The starting design is a 64-residue minibinder that lays two helices against a mostly helical patch of its target, a GNAT family N-acetyltransferase from Bacteroidota.

Target sequence: MYKTFETERLILKPTDLEDAEFILALLNTPKWLQFIGDRNVQNREDALHYIKTRILYQYERLGYGNYTVIRKEDGVKIGSCGLYDREGLEGIDIGFAFFPEYEGKGYGFEAASRILKAAIEDFSLKKIKAITNLENYASQKLLEKIGLVKVDKIKMHNDELFLFELSV

Starting binder sequence: MSKREREFLRLMERQAEKARELAEEYRRRGGDPAFREKALEEFAVIIELAYMLLHLFLFGKPPQ

Predicted complex (target, then binder):
Amino acid sequence: MYKTFETERLILKPTDLEDAEFILALLNTPKWLQFIGDRNVQNREDALHYIKTRILYQYERLGYGNYTVIRKEDGVKIGSCGLYDREGLEGIDIGFAFFPEYEGKGYGFEAASRILKAAIEDFSLKKIKAITNLENYASQKLLEKIGLVKVDKIKMHNDELFLFELSV
Amino acid sequence: MSKREREFLRLMERQAEKARELAEEYRRRGGDPAFREKALEEFAVIIELAYMLLHLFLFGKPPQ
């Protein structure tokens, strides 16, 4: 059983197969497609496969991964936040994505701050990275607010991205 | 044995233990249709993760 984390308003639960419909919806939001990229998750079976091969697989190897962000007041799954072993990037990066209707309410900062704390205190990571699109200003501001610093511009899959880092 | 081999074997042994535990639970709960459906799903995850872990060990990357 993997650790669940909490904040004032949120539960950060390890993503599992029961999240298939949520994953399907989240991965097809406009911002996901624009800034993260189409994972070709078109139905529930694709979402189950994505969870098994990307999420459960990392949990098995590392003990951490993607967390489903649940709002305590009504139990709604509002987004995801996590720590990822991403192909093409050495080390572990923090990432987040939320449904549009839950943006601008401080949930992103709240979730990302808690996951960053877990990265350091629970998982003993000494360096946490992040990558983000050059035009994703909201993500860049959030990364700076939680303490990461822009350190480079890198190229991945023909895209230019900003690289952010925090060393402990 | 290399560190990489030890880690692979440890992870594969975890899949085997999960399968054994699920079979034991089936002995207790196998008459429950809801449990049988859940058990099939759990076995499918065990099999897929074992395959991906083996593929990672042999070829340095997971399948596709």
């Amino acid at each position: 059983m993997y650790k669940t984390f909490e904040t004032e308003r949120l539960i950060l639960k390890p993503t599992d197969l029961e999240d298939a419909e949520f994953i399907l919806a989240l991965l097809n939001t406009p911002k996901w497609l624009q800034f993260i990229g189409d994972r070709n998750v078109q139905n529930r079976e694709d979402a189950l496969h994505y969870i098994k091969t990307r999420i459960l697989y990392q949990y098995e190897r590392l003990g951490y991964g993607n967390y489903t962000v649940i709002r305590k007041e009504d139990g709604v799954k509002i987004g995801s936040c996590g720590l990822y072993d991403r192909e093409g990037l050495e080390g572990i990066d923090i990432g987040f994505a939320f449904f549009p209707e839950y943006e601008g309410k401080g949930y992103g900062f709240e979730a990302a701050s808690r996951i960053l704390k877990a990265a350091i205190e629970d998982f003993s990571l000494k360096k946490i990275k992040a990558i983000t699109n050059l035009e994703n200003y909201a993500s860049q501001k959030l990364l700076e607010k939680i303490g990461l610093v822009k350190v480079d511009k890198i190229k991945m899959h023909n895209d230019e991205l900003f690289l952010f880092e925090l060393s402990v | 044995m290399s560190k990489r081999e030890r880690e692979f074997l440890r992870l594969m042994e975890r899949q085997a233990e999960k399968a054994r535990e699920l079979a034991e639970e089936y002995r207790r709960r196998g008459g429950d249709p809801a449990f049988r459906e859940k058990a099939l799903e759990e076995f499918a995850v065990i099999i897929e993760l074992a395959y991906m872990l083996l593929h990672l060990f042999l070829f340095g990357k997971p399948p596709q």

From the binder's first helix, Arg14, Gln15 and Lys18 converge on target Glu60. Along the second, Glu41 rests on target Leu17, Val45 and Glu48 meet target Lys52, and Leu49, Met52 and Leu53 gather around target Tyr57, joined by the binder's loop residue Pro62.

All structures and binding outcomes here are computed, not measured. Each candidate makes one substitution in the baseline, the best design so far.

## Candidate 1: M52W

Binder Met52 lies against target Thr53 and Tyr57. With tryptophan there, the predicted grip on the target loosens. No reliable pose emerges, but the rigid indole may be too bulky for a space that suits flexible methionine.

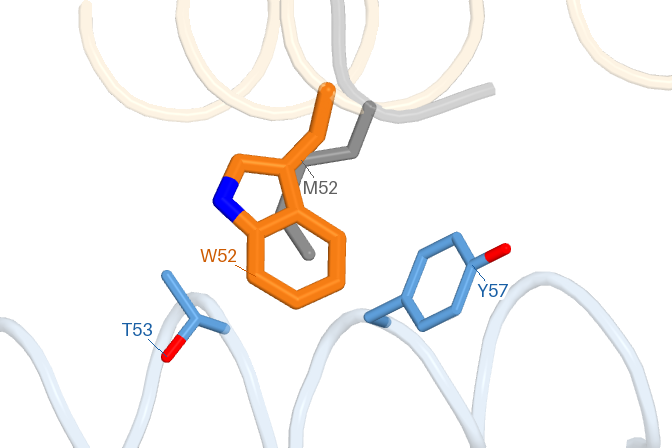
M52W beside target Thr53 and Tyr57, with the old side chain gray, the new one orange and target residues blue. The close-ups each come from a single predicted structure, whose polar contacts are dashed; some don't hold up in repeat predictions, and the text doesn't count them.

## Candidate 2: K18M

Binder Lys18 forms a salt bridge with target Glu60. Should the binder carry K18M, its affinity is expected to fall. The variant's placement is uncertain; methionine has similar reach but no charge, so the missing bridge is the likely cost.

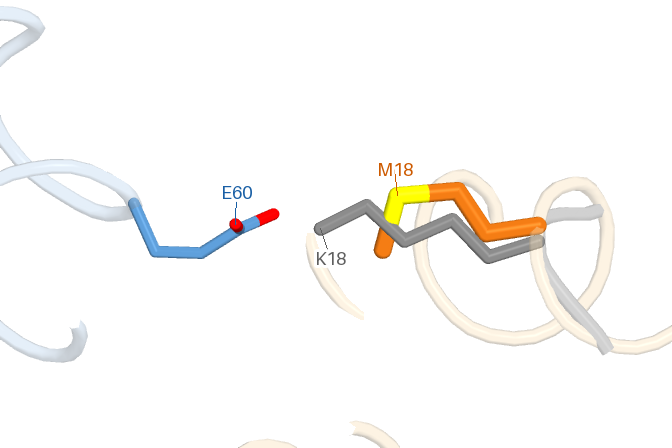
K18M overlaid on the earlier design's pose, near target Glu60.

## Candidate 3: E48M

Binder Glu48 makes a salt bridge with target Lys52. The binder with E48M is predicted to outbind the baseline, and replaces it. Met48 lies against the same lysine, suggesting that covering its hydrocarbon stem is worth more here than pairing with its charge.

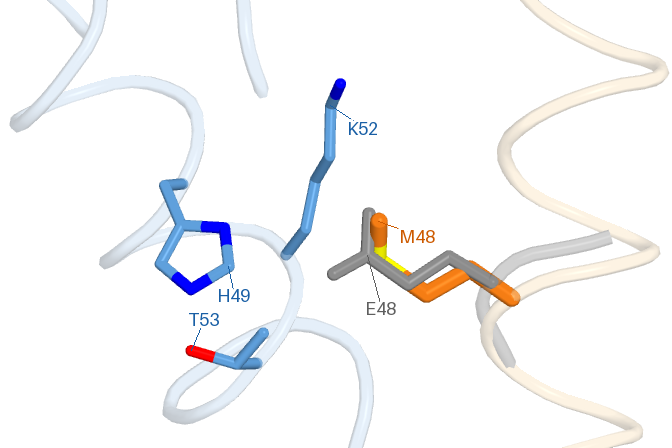
E48M with target His49, Lys52 and Thr53.

## Candidate 4: L56S

Binder Leu56, on the second helix, only grazes target Tyr57 and Arg61. In the L56S variant, modelled binding is about as strong as in the baseline, which stays. Serine still brushes Tyr57. Binder Arg14, Glu41 and Val45 gain packing on target Glu60, Leu17 and Leu56 respectively, while Met48 leaves target Lys52. The replaced leucine appears to contribute little.

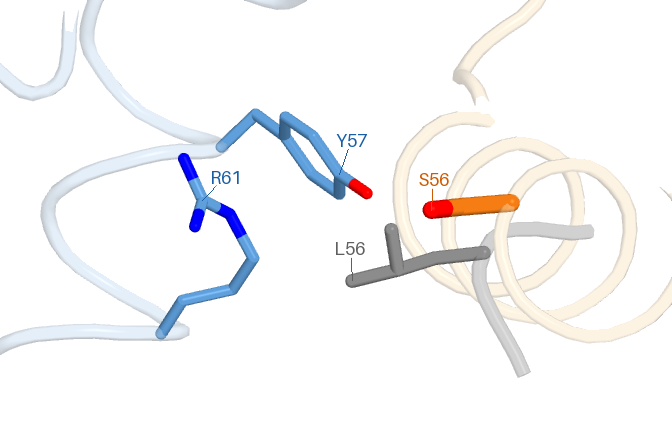
L56S with target Tyr57 and Arg61.

## Candidate 5: R14L

Binder Arg14 pairs its charge with target Glu60. The R14L substitution sharply reduces predicted affinity and leaves no dependable pose. Leucine cannot form a salt bridge, which probably explains the loss.

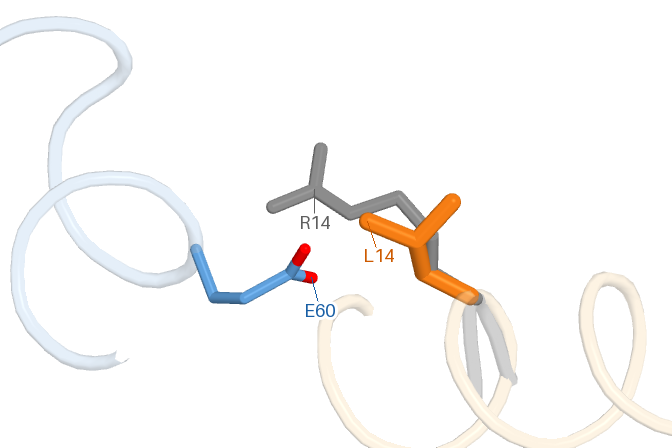
R14L with target Glu60.

## Candidate 6: P62M

Binder Pro62 leans on target Tyr57 from the loop. Introduced into the baseline, P62M produces a large loss in computed binding. The new contacts are unresolved, but proline's ring may both fit the tyrosine and restrain the loop in ways methionine cannot.

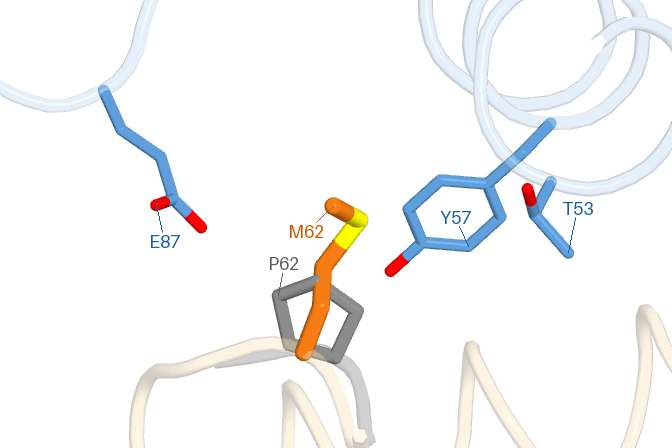
P62M with target Thr53, Tyr57 and Glu87.

## Candidate 7: Q15E

Binder Gln15 hydrogen-bonds to target Glu60. The predicted grip of the Q15E variant loosens greatly, and its position becomes uncertain. A hydrogen-bond donor has become a negative charge, which probably repels Glu60.

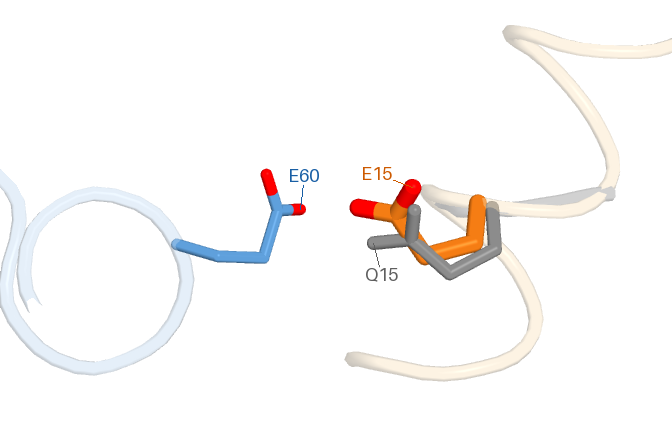
Q15E overlaid on the earlier design's pose, near target Glu60.

## Candidate 8: V45A

Binder Val45 sits against target Lys52. Should the binder carry V45A, its affinity is expected to rise, so the substitution joins E48M in the baseline. Ala45 keeps the lysine contact, while binder Met48 gains target Thr53 and Leu49 gains target Leu56. Smaller and more favorable to helices, alanine may let its neighbors settle closer.

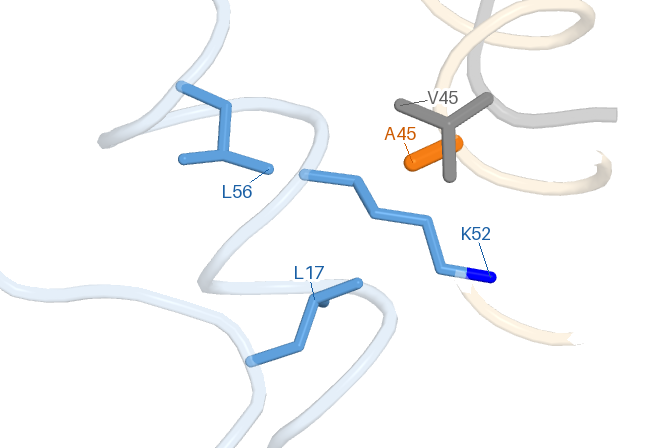
V45A with target Leu17, Lys52 and Leu56.

## Candidate 9: E42K

Binder Glu42, on the second helix, scarcely reaches target Leu17. The binder with E42K is predicted to fall far short of the baseline, with no trustworthy pose. So faint a contact does not explain the loss; the charge reversal may act more widely.

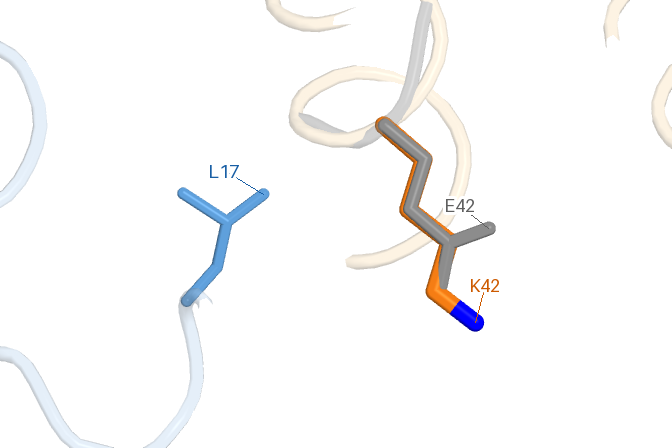
E42K overlaid on the earlier design's pose, near target Leu17.

## Candidate 10: E41D

In the current baseline, binder Glu41 lies near the like charge of target Glu45. In the E41D variant, modelled binding is about as strong as before, so glutamate stays. The shorter Asp41 forms a salt bridge with target Arg44, an attractive contact that brings no evident net benefit.

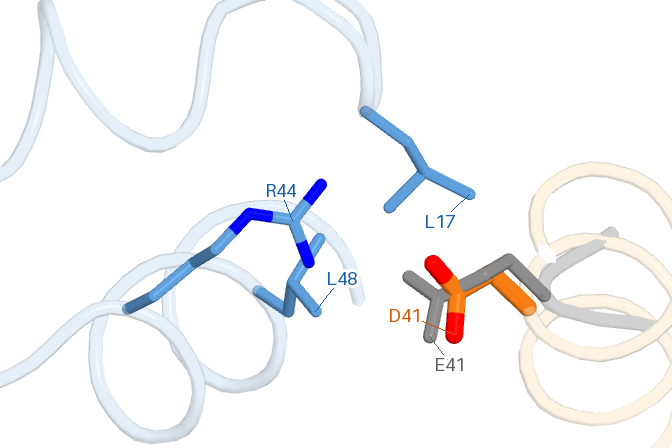
E41D with target Leu17, Arg44 and Leu48.

## Candidate 11: L49W

Binder Leu49 nestles among target Leu56, Tyr57 and Glu60. The L49W substitution greatly reduces predicted affinity. The variant cannot be placed reliably, but a large indole at this central position would plausibly wedge the helices apart.

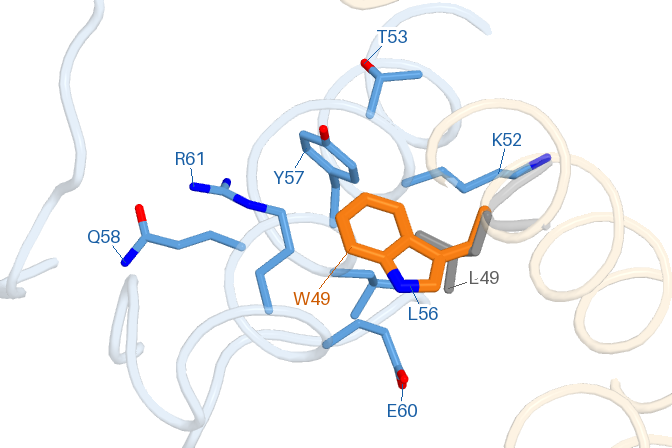
L49W overlaid on the earlier design's pose, among target residues including Leu56, Tyr57 and Glu60.

## Candidate 12: M48P

Binder Met48 now covers target Lys52 and Thr53. Introduced into the baseline, M48P produces a steep loss in computed binding, without a settled pose. Proline lacks both methionine's reach and a backbone amide hydrogen, so it probably distorts the second helix as well as giving up packing.

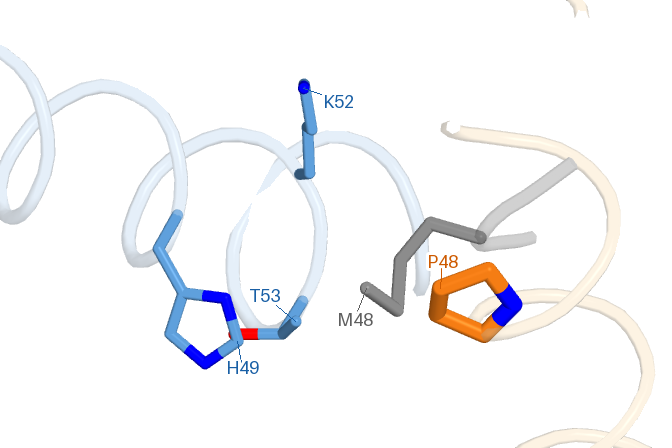
M48P with target His49, Lys52 and Thr53.

## Candidate 13: M52T

Binder Met52 still spans target Thr53 and Tyr57. The predicted grip of the M52T variant loosens severely, and its contacts are unclear. Short, polar threonine probably underfills the site. Together with the tryptophan result, this suggests a need for a flexible, nonpolar side chain of intermediate size.

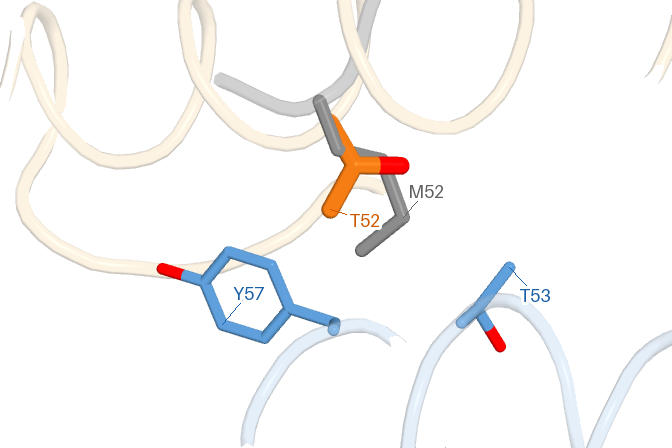
M52T with target Thr53 and Tyr57.

## Candidate 14: A45G

Binder Ala45 touches target Lys52. Should the binder carry A45G, its affinity is expected to fall steeply. No convincing pose results. Although trimming valine helps, glycine removes the last methyl group and probably destabilizes the helix.

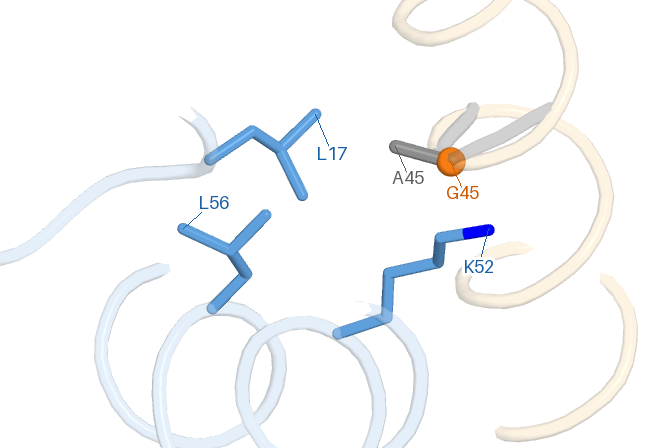
A45G overlaid on the earlier design's pose, near target Leu17, Lys52 and Leu56.

## Candidate 15: L53F

Binder Leu53 rests on target Tyr57. The binder with L53F is predicted to outbind the baseline, and the substitution is kept. Phe53 reaches target Tyr57, Glu60 and Arg61. Binder Leu11 also gains Glu60 and Arg61, while Leu49 loses Glu60. The broad ring likely covers the tyrosine and the neighboring charged residues' stems better than leucine does.

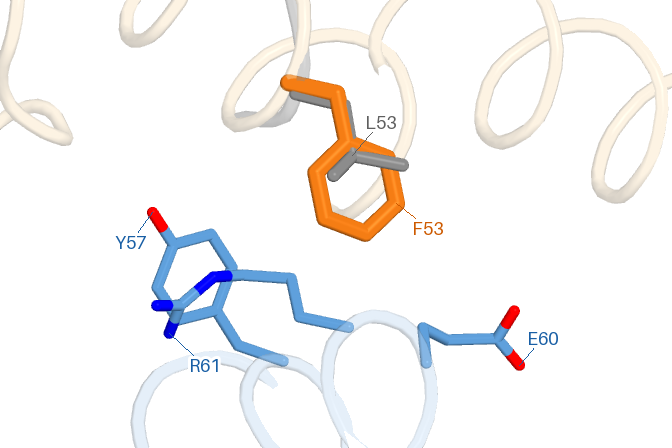
L53F with target Tyr57, Glu60 and Arg61.

## Candidate 16: L40A

Binder Leu40, on the second helix, has no lasting contact with the target. The L40A substitution is roughly neutral for predicted affinity and is not adopted. Alanine likewise stays clear, although binder Glu41 gains packing on target Leu48. Position 40 seems to lie outside the interface.

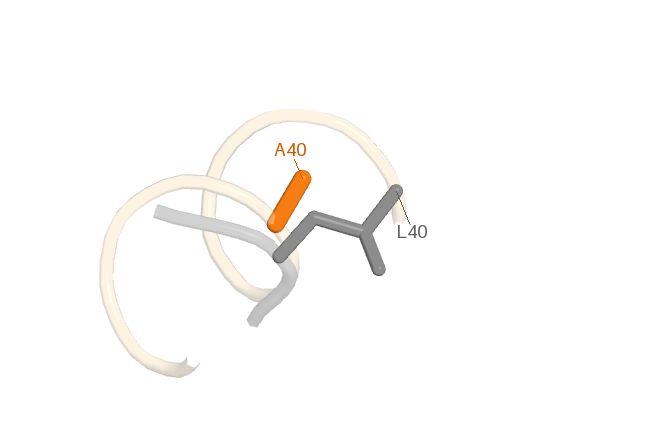
L40A, with no target residue near enough to draw.

## Candidate 17: F53E

Binder Phe53 lies across target Tyr57, Glu60 and Arg61. Introduced into the baseline, F53E produces a large loss in computed binding. Glu53 touches and hydrogen-bonds to Tyr57 but gives up the other partners. Binder Leu11 loses target Arg61, while Leu49 regains target Glu60. The hydrogen bond apparently cannot repay the lost packing and the cost of a negative charge near Glu60.

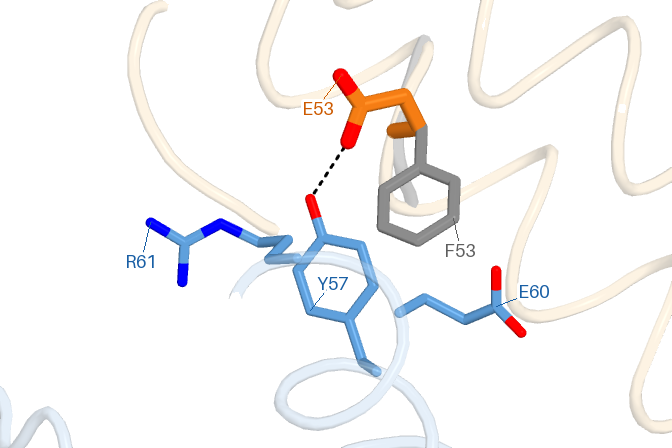
F53E with target Tyr57, Glu60 and Arg61.

## What the target wants

The best design carries E48M, V45A and L53F. It has a confidently modelled interface and is predicted to bind far better than the starting design.

Final binder sequence: MSKREREFLRLMERQAEKARELAEEYRRRGGDPAFREKALEEFAAIIMLAYMFLHLFLFGKPPQ

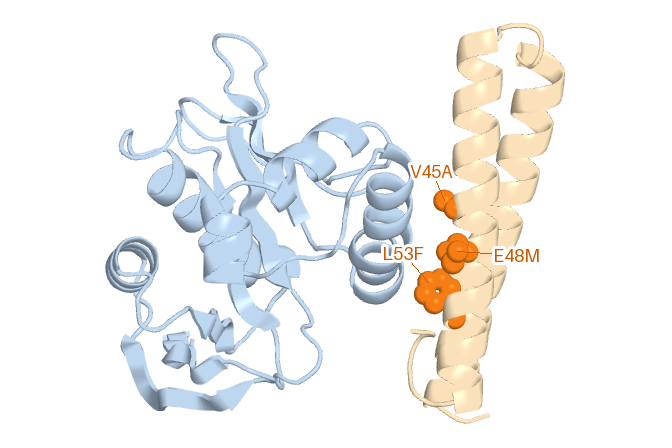
The final complex, with the target pale blue, the binder pale orange and side chains that differ from the start as orange spheres.

The predictions favor a polar clamp beside a closely fitted nonpolar face. On the first helix, target Glu60 calls for positive charges at binder positions 14 and 18 and a hydrogen-bond donor at 15, with Leu11 packing alongside. On the second, the target surface from Lys52 to Arg61 favors small alanine at 45, flexible methionines at 48 and 52, leucine at 49 and aromatic phenylalanine at 53, with the loop's Pro62 against target Tyr57. At the edge, binder Lys38 and Glu41 form salt bridges with target Glu18 and Arg44 respectively.

Binder positions 40, 41 and 56 tolerate the smaller residues tried. The predictions disfavor removing positive charge or adding negative charge around target Glu60, tryptophan at binder position 49 or 52, and threonine at 52. They also argue against glycine or proline on the second helix's contact face, reversing the charge of Glu42, and exchanging Pro62 for a flexible residue such as methionine.